How can a small helical protein grip a surface where acidic side chains lie beside greasy and aromatic ones? Covering nonpolar surface is favorable, but burying a charge without a partner is costly. That is the problem posed by this site on ClpS, an ATP-dependent Clp protease adapter protein from Planctomycetota. Every structure and binding outcome here is a prediction from modeled complexes, not a measurement.

The target sequence is: MNDTATRPQTRPKDKPKTDEPKMWRVVLLDDDHHTYEYVMRMMQKLFRHPLERAFKIAQTVDSQGRAVCLVTHKEHAELKRDQIHAFGPDPLMAGCKGAMSAVIEPVWGDDDDDDEPGGGGADN

The starting binder, a 73-residue minibinder, is: QEEEEEEEEEEEEEEEEEEKIRKYLMEYLKQLIEMAKALLKSEDPEDEEGREEIKRLLRRIAKALRFLIAQRQ

In silico complex, binder last:
């Protein structure tokens, strides 16, 4: 059985062939164990977002389960994801054991306009 | 003469930023409460979509209150 043309999408422990996207989304995931203030401070400290944008991100993650924090190149997105994972627990929430979770997602085709209402990547 | 204490200035800046966040959340909380009151007055009790919207508003109200109450202890 020759399986030479198959590339099932698995974990990225081995890089796929050369066709990677230029830009990646850093996506914050909701877990209901963090206050609005925690998310807003994280957005300000890690991403330098102004307060209004930080609050909109907090509202979006709360209402939709996820929100895009930044669109950037892969290595920077990985750093920001890791910084989110290291940001620590919210002491104001009972049962909070640690940081929120984030993932990175590739951006294909047109820039960020297709994936977010309001064009979150208008200012990279 | 005594030099400026950067640590005190840094704490004052952080307190000012925290107070801005509180003011933003207080204004948002007022809006959520007014929206909830309006929905409670206008919603048909049998309308499941209206009841779910009120529940979402109440959850957001509770979340904003947790920070505001804890920081004002």
């Amino acid at each position: 059985m020759n399986d030479t043309a198959t590339r099932p999408q698995t974990r990225p422990k081995d890089k796929p062939k050369t066709d990677e996207p230029k830009m990646w989304r850093v996506v914050l995931l909701d877990d209901d164990h963090h206050t609005y203030e925690y998310v807003m401070r994280m957005m300000q400290k890690l991403f330098r977002h102004p307060l209004e944008r930080a609050f909109k991100i907090a509202q979006t993650v709360d209402s939709q389960g996820r929100a895009v924090c930044l669109v950037t190149h892969k290595e920077h997105a990985e750093l920001k994801r890791d910084q989110i994972h290291a940001f620590g627990p919210d002491p104001l929430m009972a049962g909070c054991k640690g940081a929120m979770s984030a993932v990175i997602e590739p951006v294909w085709g047109d820039d960020d306009d297709d994936d977010e209402p309001g064009g979150g990547g208008a200012d990279n | 003469q005594e030099e400026e204490e950067e640590e005190e200035e840094e704490e004052e800046e952080e307190e000012e930023e925290e107070e801005k966040i509180r003011k933003y959340l207080m204004e948002y909380l007022k809006q959520l409460i007014e929206m909830a009151k309006a929905l409670l007055k206008s919603e048909d009790p049998e309308d499941e979509e209206g009841r779910e919207e009120i529940k979402r508003l109440l959850r957001r109200i509770a979340k904003a209150l947790r920070f505001l109450i804890a920081q004002r202890q």

Each candidate is compared with the baseline, the best design so far. The first baseline is the starting binder, which has no reliably modeled position on the target.

Does E17D+R60K reduce binding to the target? No, predicted binding holds, and the baseline stays. Both mutations keep their charge, on the binder's first and second helix respectively. Neither design docks convincingly, so there are no contacts to compare.

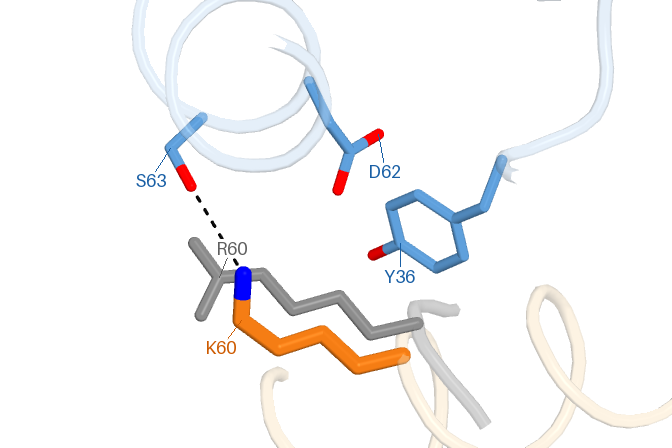
R60K is shown with target Y36, D62 and S63, with the old side chain gray, the new one orange and target residues blue, as in all close-ups. Each close-up shows one of several predicted models, with close polar atoms joined by dashes; the text follows the consensus of the predictions, so the two can differ.

Is the Y24K+F67A candidate a better binder than the baseline? No, it is predicted to be poorer. Each helix gives up an aromatic ring, perhaps removing useful nonpolar surface, but without a trustworthy pose for either design, contacts cannot explain the result.

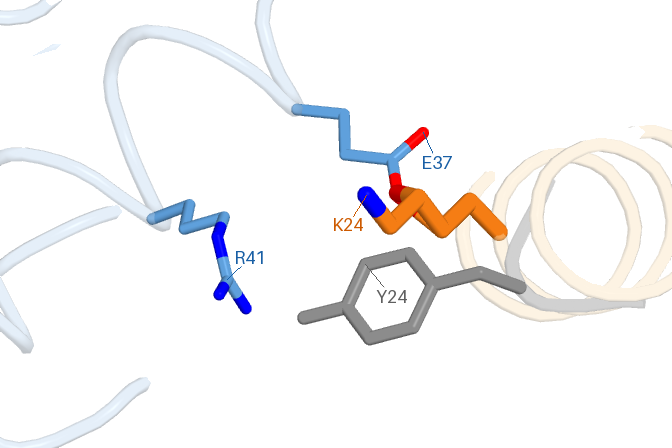
Y24K is shown with target E37 and R41, with the old binder laid onto the new pose.

Does E17I+R66L lose affinity for the target? No, it gains predicted affinity and becomes the baseline. A credible pose appears, with binder I17 against target L51 and binder L66 against target T35. Trading charges for nonpolar side chains plausibly helps the helices settle, though either mutation could be responsible.

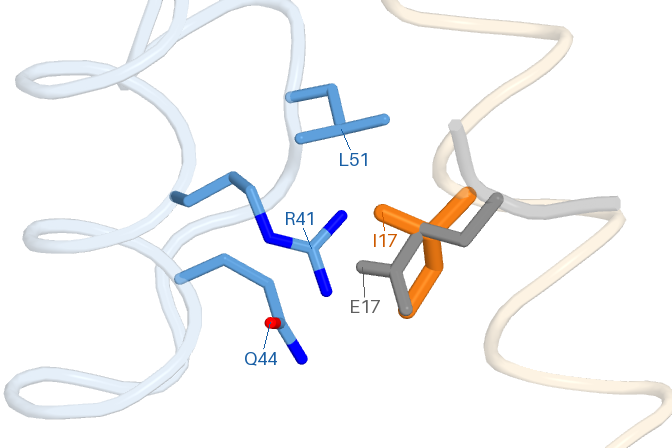
E17I is shown with target R41, Q44 and L51.

Should L25A+K63R be considered a downgrade? No, it is a predicted upgrade, and both mutations are kept. Binder K63 forms salt bridges with target D32 and D62. R63 bridges D30 and D62 instead, adds hydrogen bonds to the backbone of D31 and H34, and still leans on Y36. Arginine's broad, donor-rich tip seems well suited to this acidic loop.

The pose also shifts. Where binder L25 meets target Y36 and E37, A25 meets F55. Binder I21 moves from target E37 and M40 to E52 and F55, binder Y28 gains a hydrogen bond to target D62, and binder K20 leaves target L51. The credit belongs to the pair of mutations.

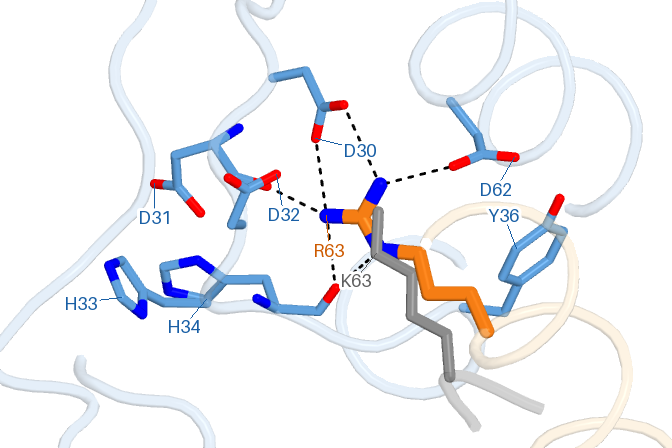
K63R is shown with target D30, D31, D32, H33, H34, Y36 and D62.

What happens to binding when the binder carries Y24I+R60L? It probably deteriorates sharply, and the pose becomes uncertain. In the baseline, binder Y24 hydrogen-bonds to target E52 and rests on F55, while binder R60 hydrogen-bonds to the backbone of target D62 and S63. Neither new side chain can make such bonds, which may explain the loss.

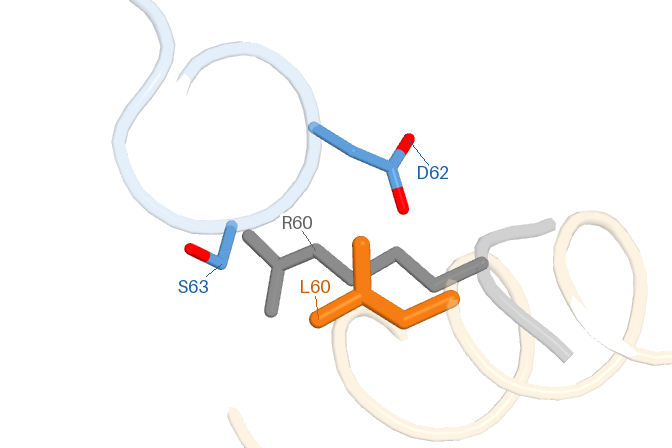
R60L is shown with target D62 and S63.

Is the binder worse after K20R+A70L? No, it is predicted to bind better, and this becomes the baseline. Binder R20 keeps lysine's salt bridge to target E52, though not its packing there. Binder A70 only grazes target E37, and L70 grazes both E37 and L92. These small changes do not clearly explain the gain.

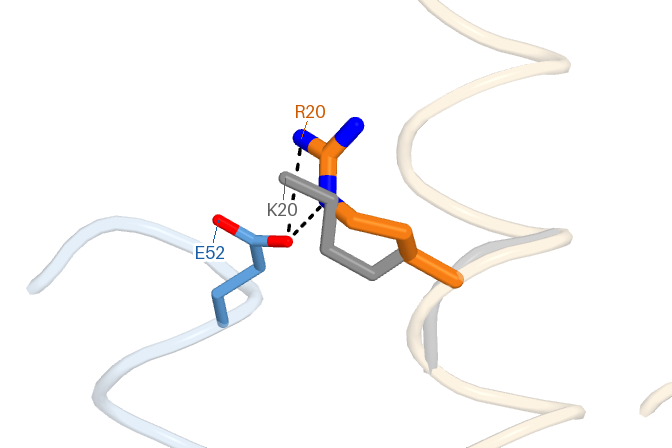
K20R is shown with target E52.

Does E4G+R60K reduce binding? No, it increases predicted binding, and both mutations carry forward. Binder position 4, in a loop, has no lasting target contact either way. In the current baseline R60 simply lies against target D62, whereas K60 also hydrogen-bonds to its backbone. That bond may help, although E4G prevents a clean attribution.

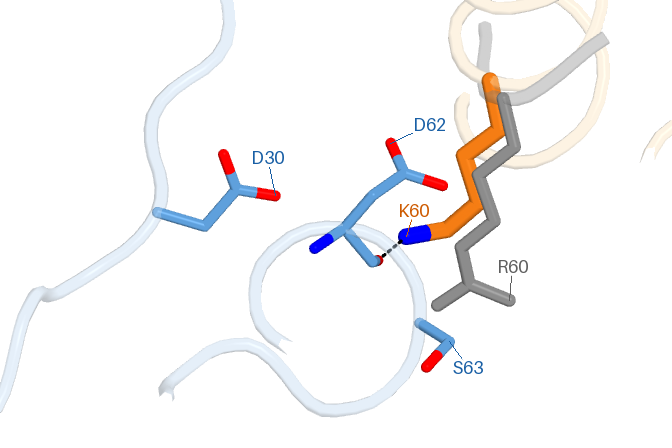
R60K is shown with target D30, D62 and S63.

Does A25E+A64L make a better binder? No, a far poorer one is predicted, with no dependable pose. Binder A25 sits against target F55, an unpromising place for a charge. Binder A64 just brushes target Y36, and leucine may need more room than is available.

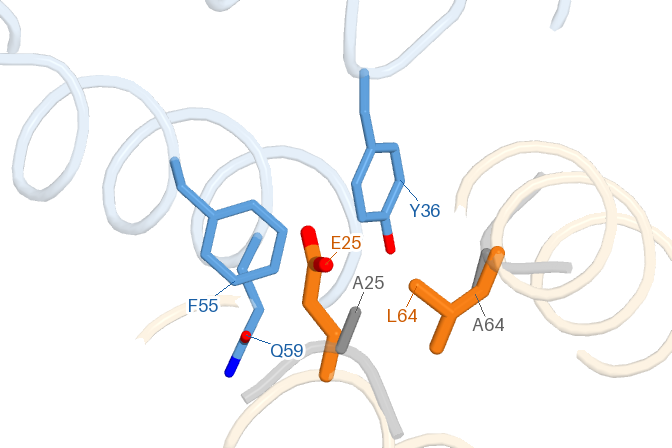
A25E and A64L are shown with target Y36, F55 and Q59, with the variant laid onto the earlier pose.

Does R20K+R63H lose affinity? Yes, much of the predicted affinity is lost, along with a defined pose. Lysine at binder position 20 reaches target E52 in an earlier baseline, so suspicion falls on R63H. Histidine is shorter and mostly neutral, unlikely to reproduce arginine's salt bridges to target D30 and D62.

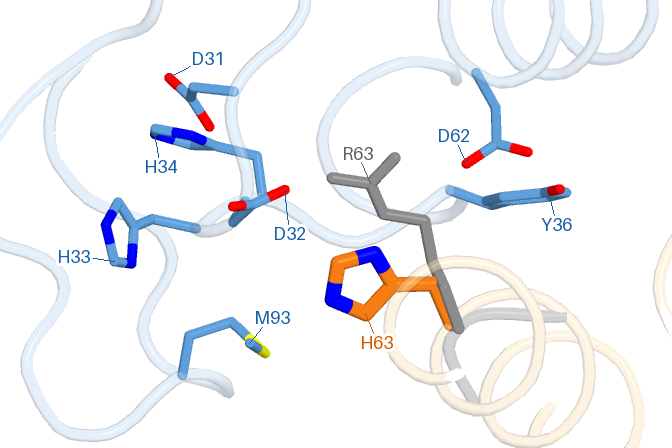
R63H is shown with target D31, D32, H33, H34, Y36, D62 and M93, with the variant laid onto the earlier pose.

Is Y24M+F67L a downgrade? Yes, a predicted downgrade. Binder M24 touches target E52, F55 and K56 but lacks tyrosine's hydrogen bond to E52. Binder L67 meets target Y36, M40 and F55 as phenylalanine does, perhaps filling the space less fully. Elsewhere, binder K60 gains a salt bridge to target D62, while binder R59 loses its packing against target D32.

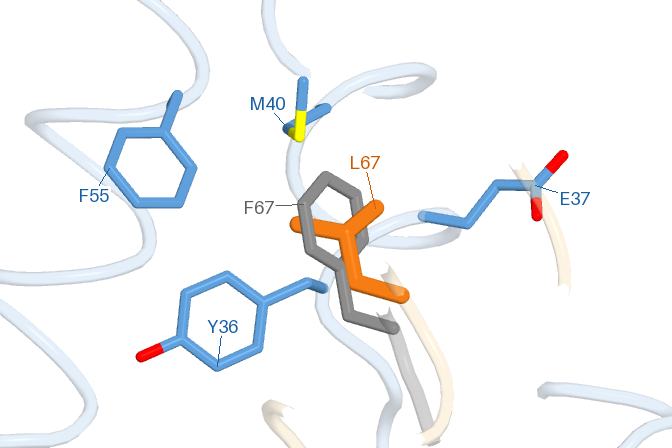
F67L is shown with target Y36, E37, M40 and F55.

What happens to binding with R63M+F67W? It probably falls steeply, and no clear pose remains. Methionine cannot supply binder R63's salt bridges or backbone hydrogen bonds. Tryptophan may also be too large for binder F67's place among target Y36, M40 and F55.

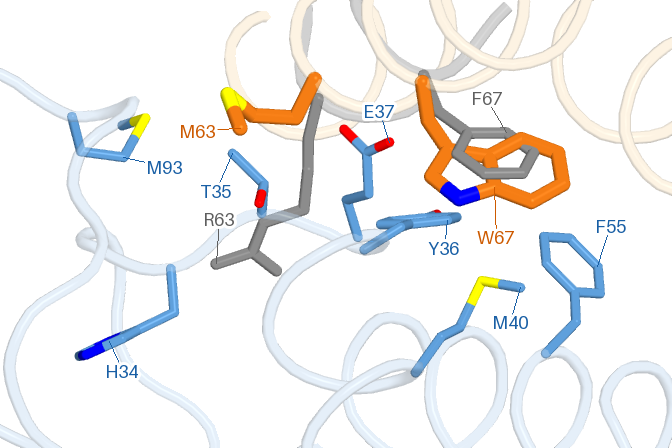
R63M and F67W are shown with target H34, T35, Y36, E37, M40, F55 and M93, with the variant laid onto the earlier pose.

Is the binder worse after E18A+I21R? Yes, it is predicted to bind far worse and no longer docks reliably. Binder E18 only skims target L51, while binder I21 nestles against L51, E52 and F55. Putting a charge into that largely greasy contact is the likelier cause.

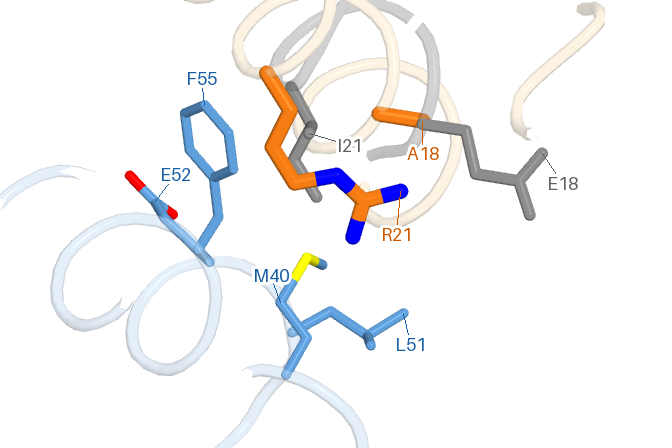
I21R and E18A are shown with target M40, L51, E52 and F55.

Does Y28M+A64F reduce binding? Yes, predicted binding drops greatly, and the pose is unresolved. Binder Y28 lies along target Q59, D62 and S63, hydrogen-bonding to D62 and the S63 backbone. Methionine lacks both its ring and its hydroxyl, and phenylalanine at binder position 64 may crowd target Y36.

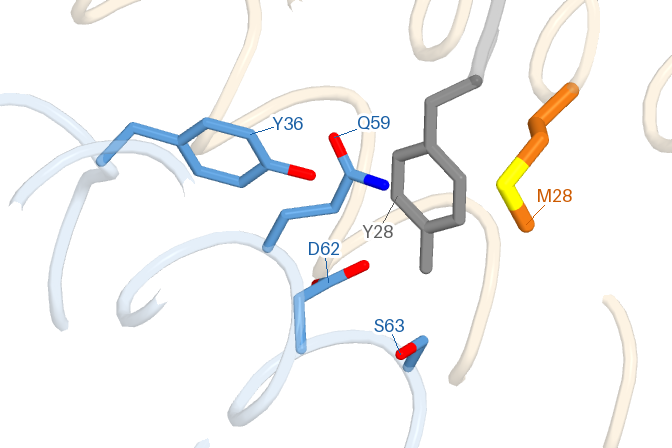
Y28M is shown with target Y36, Q59, D62 and S63, with the variant laid onto the earlier pose.

Is E18R+Y24Q a better binder? No, it is predicted to be on par, so the baseline stays. Binder Q24 keeps contact with target F55 but loses tyrosine's contacts with E52, while binder R18 meets target L51 more fully than glutamate does. Either the effects offset each other or both are small.

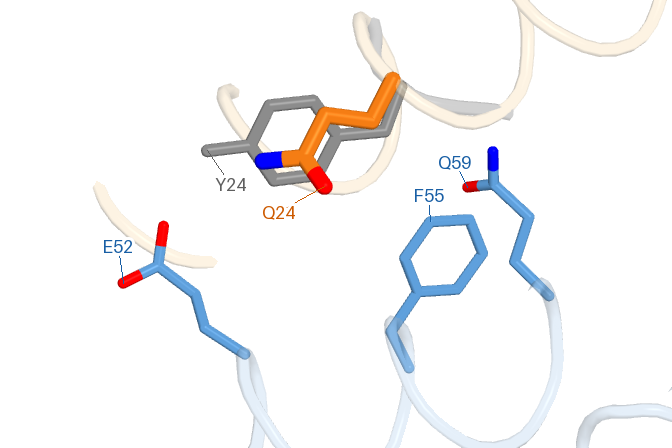
Y24Q is shown with target E52, F55 and Q59.

Does A25F+K60E lose affinity? Yes, the predicted loss is large, and the binder has no settled placement. Phenylalanine may not fit where binder A25 meets target F55. Glutamate at binder position 60 cannot donate lysine's hydrogen bond and would bring negative charge toward target D62.

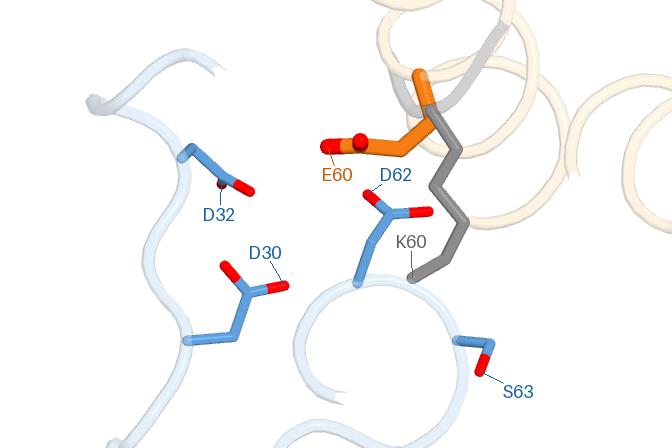
K60E is shown with target D30, D32, D62 and S63, with the variant laid onto the earlier pose.

Should A64H+L70Q count as a downgrade? Yes, a large predicted one, without a credible pose. Binder A64 and L70 touch the target only lightly, so lost contacts explain little. Histidine may be too bulky beside target Y36, or glutamine may remove useful nonpolar surface near target L92.

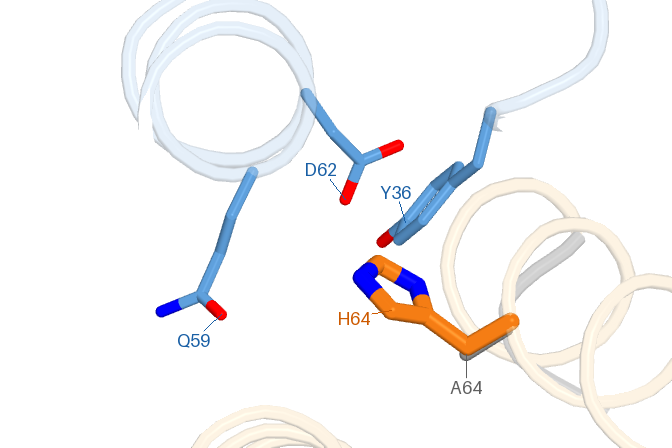
A64H is shown with target Y36, Q59 and D62, with the variant laid onto the earlier pose.

What happens to binding with Y28I+A64I? It probably deteriorates greatly, although a pose survives. Binder I28 touches target F55 in place of Q59, D62 and S63, and tyrosine's hydrogen bonds vanish. Binder I64 presses more firmly on target Y36, but binder R59 loses target D32 and binder K60 loses its packing on target D62. The extra nonpolar contact apparently cannot replace these polar partners.

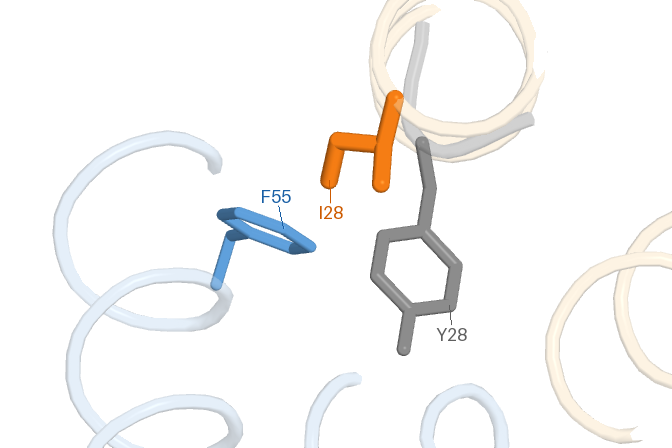
Y28I is shown with target F55, with the old binder laid onto the new pose.

The best design overall carries E4G+E17I+K20R+L25A+R60K+K63R+R66L+A70L. It has a confidently modeled interface and is predicted to bind far better than the start.

Its sequence is: QEEGEEEEEEEEEEEEIEERIRKYAMEYLKQLIEMAKALLKSEDPEDEEGREEIKRLLRKIARALLFLILQRQ

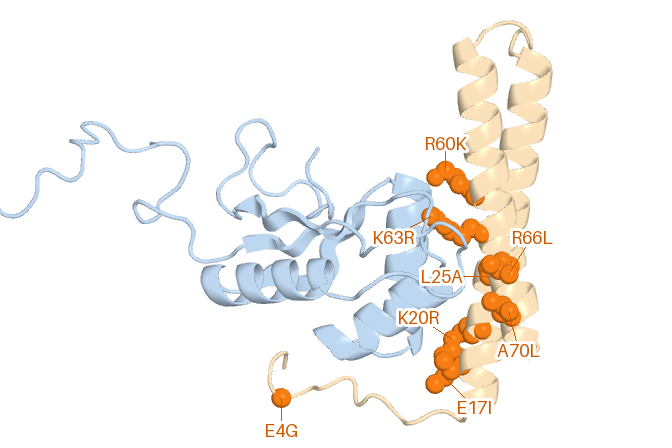
The final complex is shown with the target pale blue, the binder pale orange and side chains that differ from the start as orange spheres.

What does this target want from a binder? The predictions favor positive side chains facing its acids: binder R63 at target D30, D62 and the loop backbone, R59 at D32, K60 at D62, and R20 at E52. They favor nonpolar binder residues I17, I21 and F67 over the patch formed by target Y36, M40, L51 and F55. Binder Y28 offers both packing and hydrogen bonds around target D62 and S63, while Y24, at target E52 and F55, seems more replaceable.

The predictions also favor small alanines at binder positions 25 and 64. They argue against a charge at 21, an acid at 60, and giving up Y28, R63 or F67. Since mutations always come in pairs, each single-position preference remains an inference.